# Tuning a minibinder against a Shigella leucine-rich repeat protein

The target is a leucine-rich repeat domain-containing protein from Shigella.

Target sequence: MLPINNNFSLSQNSFYNTISGTYADYFSAWDKWEKQALPGEERDEAVSRLKECLINNSDELRLDRLNLSSLPDNLPAQITLLNVSYNQLTNLP

Starting minibinder: QLLRYYALPILVMSEDGIYVFAPYQAEVLEAGEDRVRYRLNASPETRRRIRERTLRVILSDDDEEIGWTVTAVPDGDTVTVTPRARRFRRRRQ

Computed backbone of the complex, before any changes:
Amino acid sequence: MLPINNNFSLSQNSFYNTISGTYADYFSAWDKWEKQALPGEERDEAVSRLKECLINNSDELRLDRLNLSSLPDNLPAQITLLNVSYNQLTNLP
Amino acid sequence: QLLRYYALPILVMSEDGIYVFAPYQAEVLEAGEDRVRYRLNASPETRRRIRERTLRVILSDDDEEIGWTVTAVPDGDTVTVTPRARRFRRRRQ
């Protein structure tokens, strides 16, 4: 059985089932985004919150007050509420 | 209030995540009073995964009670994003 091609359902979420790569793909992309942090950005805290959100299947993601200049390219699919207040996202006037 | 939302990264929902596009990754096709239609710089596979979903987004600098309910509706190679300003319930003491 190949790790990437496992037939395991993520909805059944044993820790061993998630090692097949789905969480690893998210974590790898977020860690790469973290390393691109500008001075003063708290991307390390943001990644901790992203990982916890994904692992705990949380419906709320709080990325507020972290001086972020951007968001990572992909966020956890299950959230219904995103808080990005008090940041420096590039699209703000 | 809609102008502040349009300063954010473009958030688009899919089966496997919430995709985040920078403004340079999208072409504005129409900008109305209450919605914007975009063509995303995304693969056909990515475009096919986009689903109509609604996301609550909080981005207020000084008032966490004010945010947006954002609906993204795909149509072929475009997506229409409709933010609606909302007052979230106050939880103050």

All structures and binding effects described here are computed, and none has been measured.

## 1. Candidate L8S

Does the L8S variant hold onto the target as well as the starting design?

Result: No, it is predicted to hold on far less well. The backbone of binder loop residue L8 hydrogen-bonds to target N91. Serine keeps no steady contact, and the binder shifts position. Since the lost bond comes from the backbone, leucine's side chain may help indirectly, by holding the loop in shape.

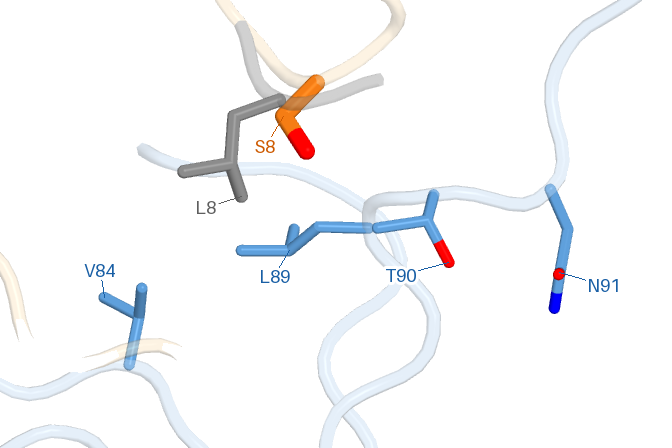
L8S near target V84, L89, T90 and N91, with the old side chain gray, the new one orange and target residues blue. These views use one predicted model apiece and draw its polar contacts as dashes; a bond that most other predictions lack is treated as absent in the text.

## 2. Candidate V20A

Is V20A a gain or a loss for binding?

Result: A predicted loss. On binder strand 2, V20 nestles against target L71, P72, D73 and L75. Alanine keeps the backbone hydrogen bond to D73 but gives up the packing, probably because a methyl group is too small to cover this largely nonpolar patch.

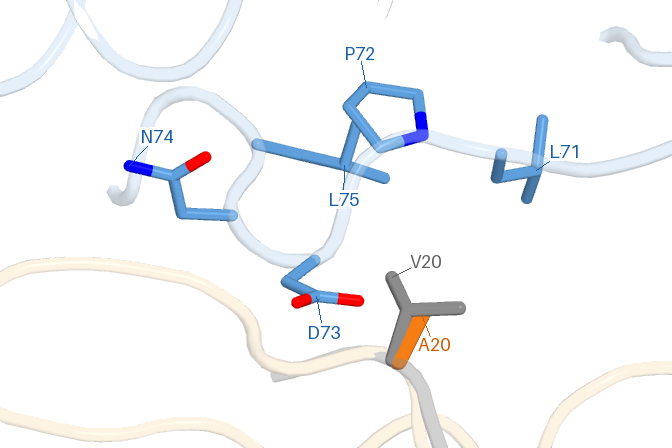
V20A beside target L71, P72, D73, N74 and L75.

## 3. Candidate L11V

True or false: the L11V variant binds less tightly than the best design so far.

Result: True, and by a wide predicted margin. L11, on binder strand 1, only grazes target L71 and L82. The shorter valine makes no steady contact, and the binder moves. Such light contact hardly explains so large a loss, so leucine may also support the binder's own shape.

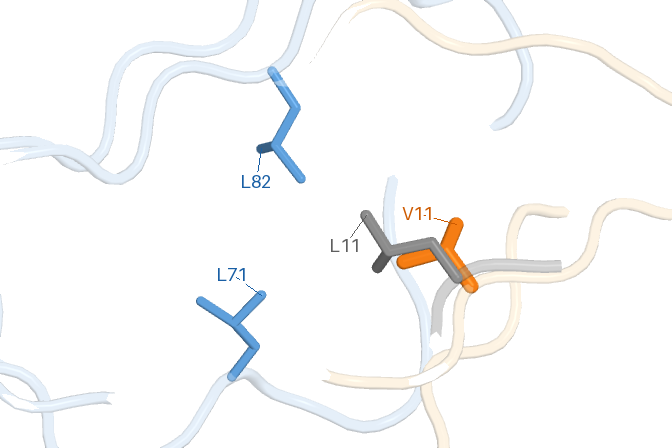
L11V with target L71 and L82.

## 4. Candidate I58N

Does the I58N variant lose or gain affinity?

Result: It loses a great deal of predicted affinity. On binder strand 5, I58 lies against target L81 and N83 and pairs its backbone with target L82, V84 and S85. Asparagine preserves the pairing and the N83 contact, and adds a hydrogen bond involving its backbone and S85, but lets go of L81. A polar amide is probably a poor substitute for hydrocarbon beside that leucine.

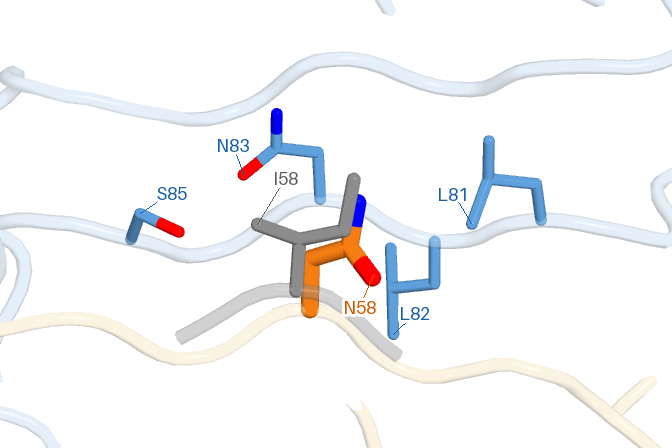
I58N alongside target L81, L82, N83 and S85.

## 5. Candidate L8F

Imagine changing the best design so far only by L8F. How would its affinity compare?

Result: Predicted affinity is much lower. The binder's phenylalanine rests against target T90, but the backbone hydrogen bond to target N91 disappears. With serine also faring badly, this loop seems to need leucine's particular shape as well as a nonpolar side chain.

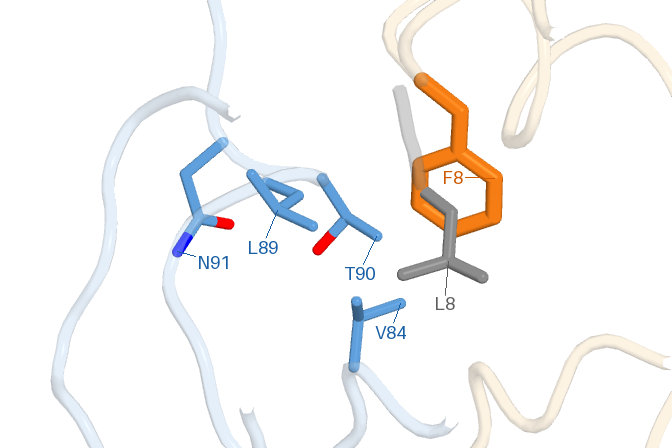
L8F near target V84, L89, T90 and N91.

## 6. Candidate E64N

Is there any binding benefit from E64N?

Result: None; it is a predicted liability. Binder loop residue E64 forms a salt bridge with target R62, while sitting near the like charge of target D64. Neutral asparagine removes both the attraction and the repulsion, and only brushes target Y86. Binder S60 gains a backbone bond with Y86, but the salt bridge was apparently worth more.

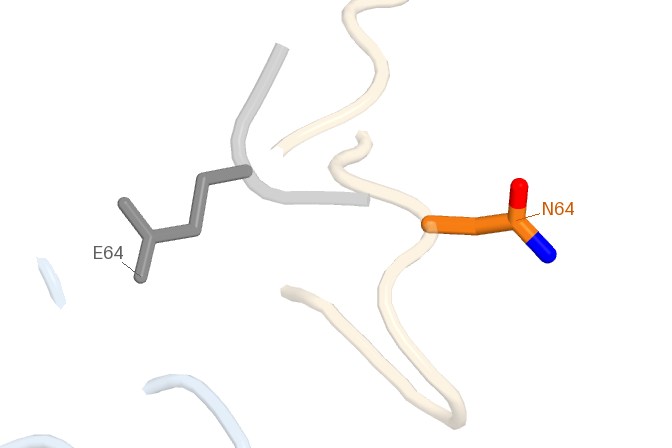
E64N, with the old binder laid onto the new pose and no target residue close enough to draw.

## 7. Candidate A7G

Does the A7G variant still hold onto the target as well as before?

Result: Yes, and it is predicted to hold on better. In binder helix 1, A7 hydrogen-bonds to target N91 and presses against N91 and L92. Glycine merely skims target L89 through L92, while binder L55 picks up contact with target L81. These contacts don't readily explain the gain, though losing the methyl may let the binder settle more comfortably. A7G is carried forward.

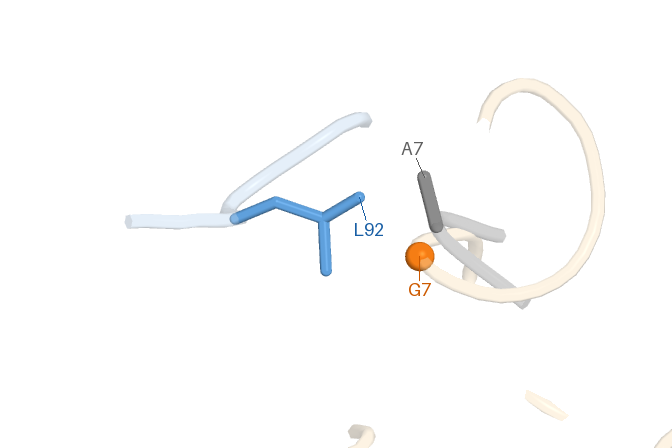
A7G near target L92, with the old binder laid onto the new pose.

## 8. Candidate L11I

Would you call L11I a gain or a loss for binding?

Result: A large predicted loss. Isoleucine keeps a faint touch on target L82 but leaves target L71, and the binder shifts. Some contacts form elsewhere, but binder V20 loses target P72, binder R53 loses its bond to target A77, and binder L55 loses target L81. Isoleucine and valine both branch next to the backbone, a shape that position 11 may not accommodate.

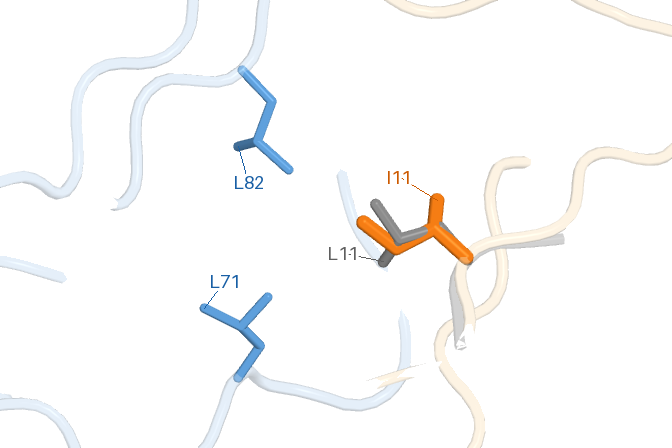
L11I with target L71 and L82.

## 9. Candidate L8K

True or false: the L8K variant binds less tightly than the best design so far.

Result: True, it is predicted to bind far less tightly. In the A7G design, binder L8 lightly touches target L89 and T90. Lysine grazes only L89, and the binder changes position. A long, charged side chain seems no more able to replace leucine than a small polar or aromatic one.

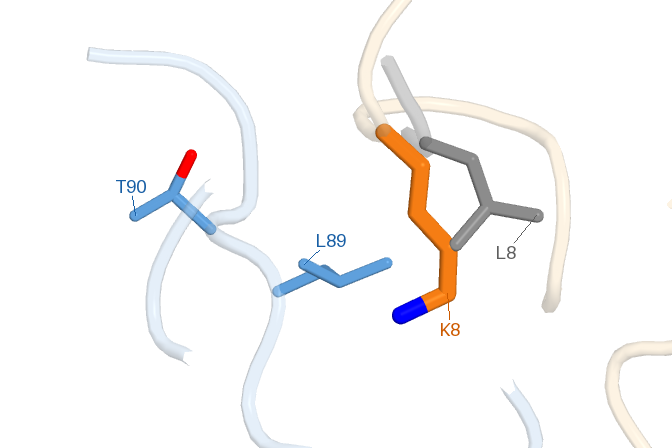
L8K near target L89 and T90.

## 10. Candidate L59A

Does L59A cost affinity or add to it?

Result: It adds predicted affinity. Binder loop residue L59 makes only glancing contact with target V84, S85 and Y86, and alanine still brushes V84 and S85. Next door, binder S60 gains backbone hydrogen bonds with S85 and Y86, and farther off, binder Y19 meets target N74. Binder I58 gives up its bond with S85, and binder P9 leaves target L89.

Trimming an underused side chain may let this loop lie better along the target. L59A joins A7G in the best design so far.

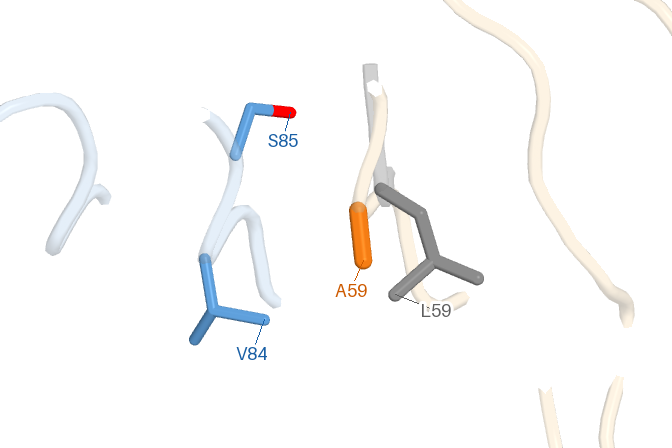
L59A beside target V84 and S85.

## 11. Candidate Y5R

Suppose the only new mutation is Y5R. How would affinity compare?

Result: It is computed to be much lower. Neither tyrosine nor arginine at this position in binder helix 1 makes steady contact with the target, so the effect looks indirect. Binder G7, which in the best design so far shares a backbone hydrogen bond with target N91, loses it, and binder V20 loses target P72. Tyrosine may help keep the helix in place.

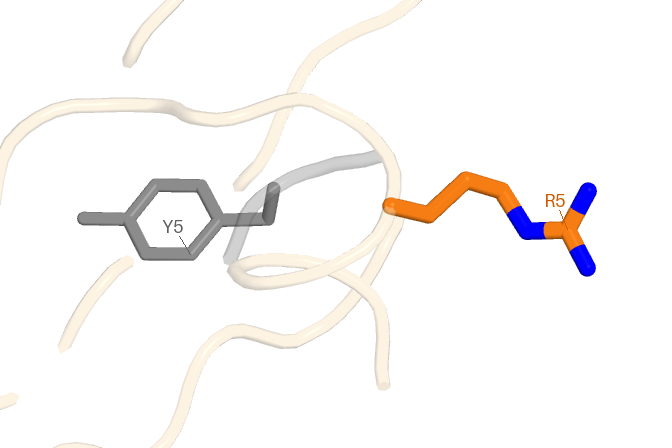
Y5R, with the old binder laid onto the new pose and no target residue near enough to show.

## 12. Candidate I18F

Does I18F bring any binding benefit?

Result: No, it is a major predicted liability. On binder strand 2, I18 fits against target L75 and I79, and its backbone hydrogen-bonds to target N74 and L75. Phenylalanine trades all this for contact with target A77. The binder shifts, and its G7, Y19 and V20 lose contacts too. The ring is probably too bulky to let the strand lie close.

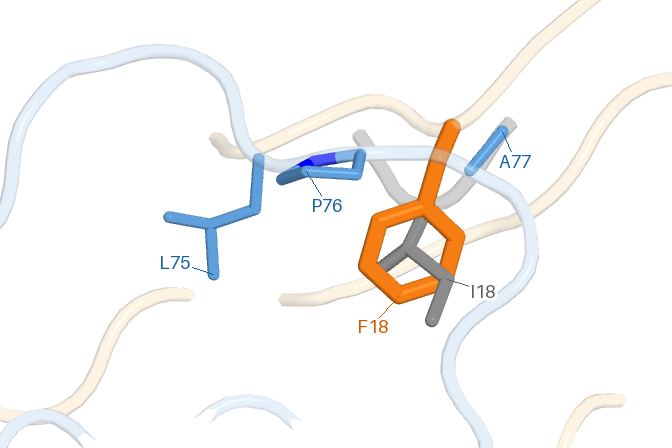
I18F near target L75, P76 and A77, with the old binder laid onto the new pose.

## 13. Candidate L8K

With L59A now in place, does the L8K variant hold on as well as the best design so far?

Result: No, its predicted hold is much weaker. As before, binder L8 skims target L89 and T90, while lysine reaches only L89. That small change doesn't account for the size of the loss, but the repeat supports a structural role for leucine.

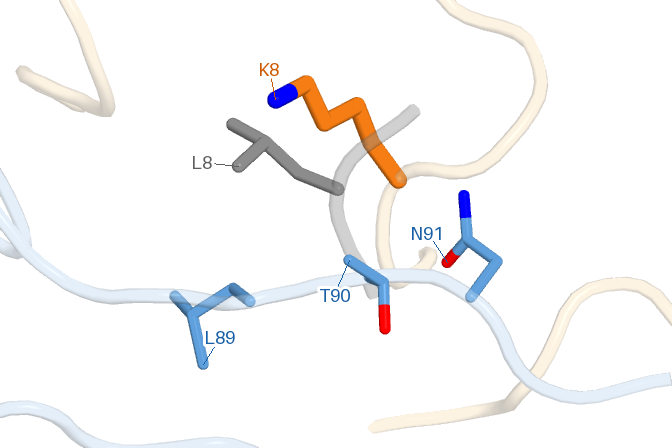
L8K near target L89, T90 and N91.

## 14. Candidate P23G

Is P23G a gain or a loss for binding?

Result: A large loss, according to the prediction. Binder loop residue P23 just reaches target N91, whereas glycine brushes target L92. Binder E64 regains its salt bridge with target R62, but the backbone bonds from binder G7 to target N91 and binder S60 to target Y86 vanish. Proline's rigidity may keep the binding surface organized.

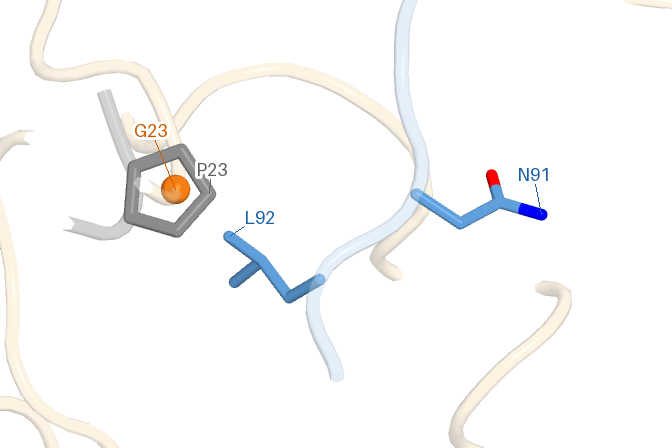
P23G beside target N91 and L92.

## 15. Candidate Y6H

True or false: the Y6H variant binds less tightly than the best design so far.

Result: False; predicted binding is roughly equal. Neither residue makes steady target contact from this spot in binder helix 1, and histidine's ring may be an adequate stand-in for tyrosine's. With no clear gain, Y6 stays.

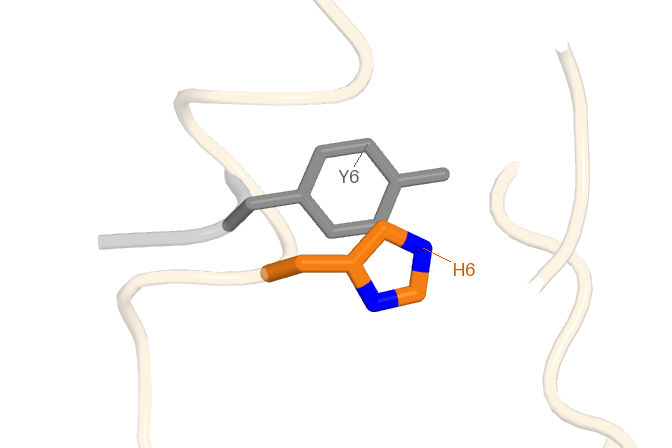
Y6H, with no target residue close enough to draw.

## 16. Candidate D62Y

Does the D62Y variant lose or gain affinity?

Result: It is predicted to lose heavily. The backbone of binder loop residue D62 hydrogen-bonds to target Y86. With tyrosine, the complex cannot be modelled reliably, so its contacts are unknown. Replacing a small acid with a large ring might disturb the loop, but that is conjecture.

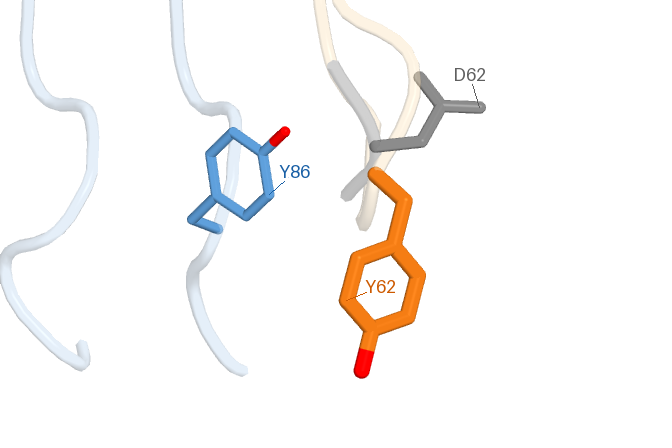
D62Y near target Y86.

## 17. Candidate G7P

Picture the best design so far with G7P. How would its affinity compare?

Result: Predicted affinity is lower. Binder G7's backbone bond with target N91 dwindles to a light touch. Binder P9 also loses target L71, and binder S60 loses its bond with target Y86. Proline restricts the backbone and has no amide hydrogen to donate, either of which could matter here.

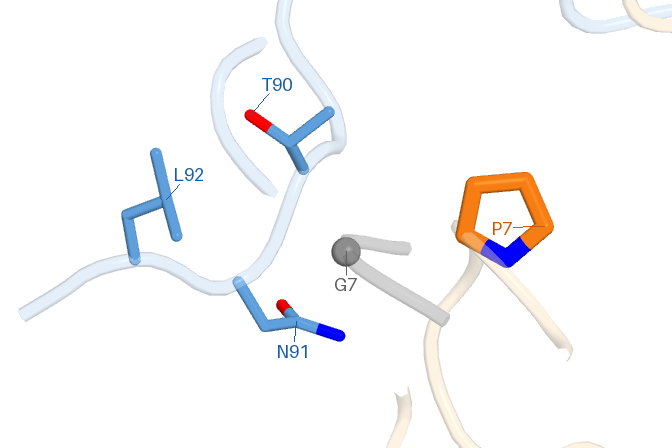
G7P beside target T90, N91 and L92.

## 18. Candidate G7A

Is there any binding benefit from G7A?

Result: None; restoring the binder's original alanine is a large predicted liability. The backbone bond with target N91 goes, alanine only grazes target L89, and the binder shifts. Alanine did bond to N91 in the starting design, so its effect seems to depend on the surroundings. Still, glycine beats both alanine and proline, suggesting that this spot suits having no side chain.

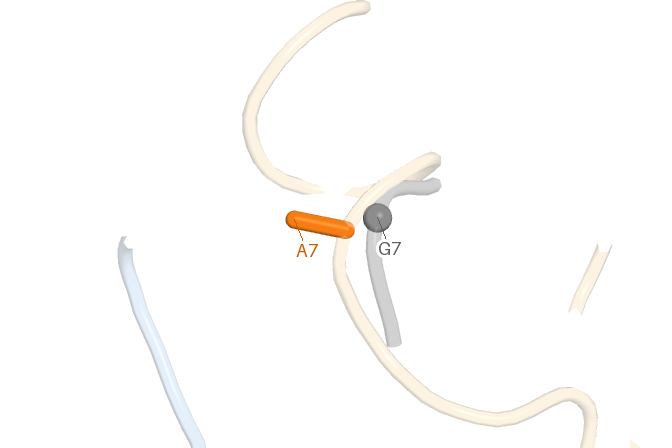
G7A, with the old binder laid onto the new pose and no target residue within drawing range.

## What this target wants from a binder

The best design overall carries A7G and L59A. It is predicted to bind far better than the start, with a confidently modelled interface.

Final sequence: QLLRYYGLPILVMSEDGIYVFAPYQAEVLEAGEDRVRYRLNASPETRRRIRERTLRVIASDDDEEIGWTVTAVPDGDTVTVTPRARRFRRRRQ

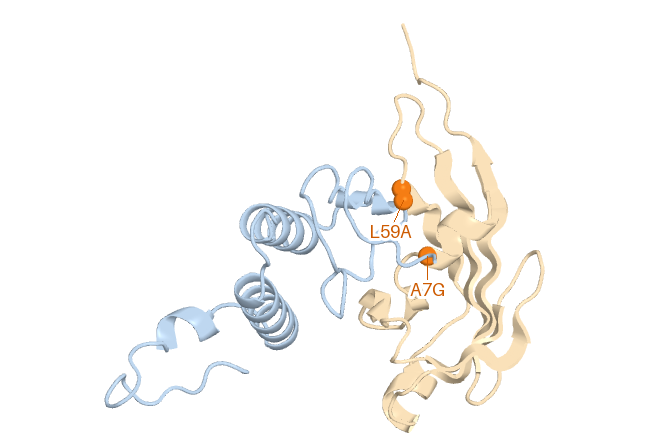
The whole final complex, with the target pale blue, the binder pale orange and the side chains that differ from the start as orange spheres.

The predictions favor backbone pairing backed by well-fitted aliphatic side chains. On binder strand 2, I18 and V20 pair with target L75 and D73 and cover target L71, P72, L75 and I79. On binder strand 5, R56 and I58 pair with target T80, L82 and V84, while binder L55, R56 and I58 cover target I79, T80, L81 and N83. Shrinking binder V20, enlarging I18 or making I58 polar each weakens predicted binding.

Around this core, the predictions favor small residues at two binder positions: glycine at 7, bonded to target N91, and alanine at 59, where the neighboring S60 and D62 bond to target S85 and Y86. They also favor keeping the acidic binder residues D62 and E64, although E64's salt bridge is not a steady feature of the final interface.

Finally, they argue against treating lightly contacting residues as free to change. Binder L8 and L11 fare best as leucine, Y5 as tyrosine and P23 as proline, probably because they maintain the shape that the binder presents to the target.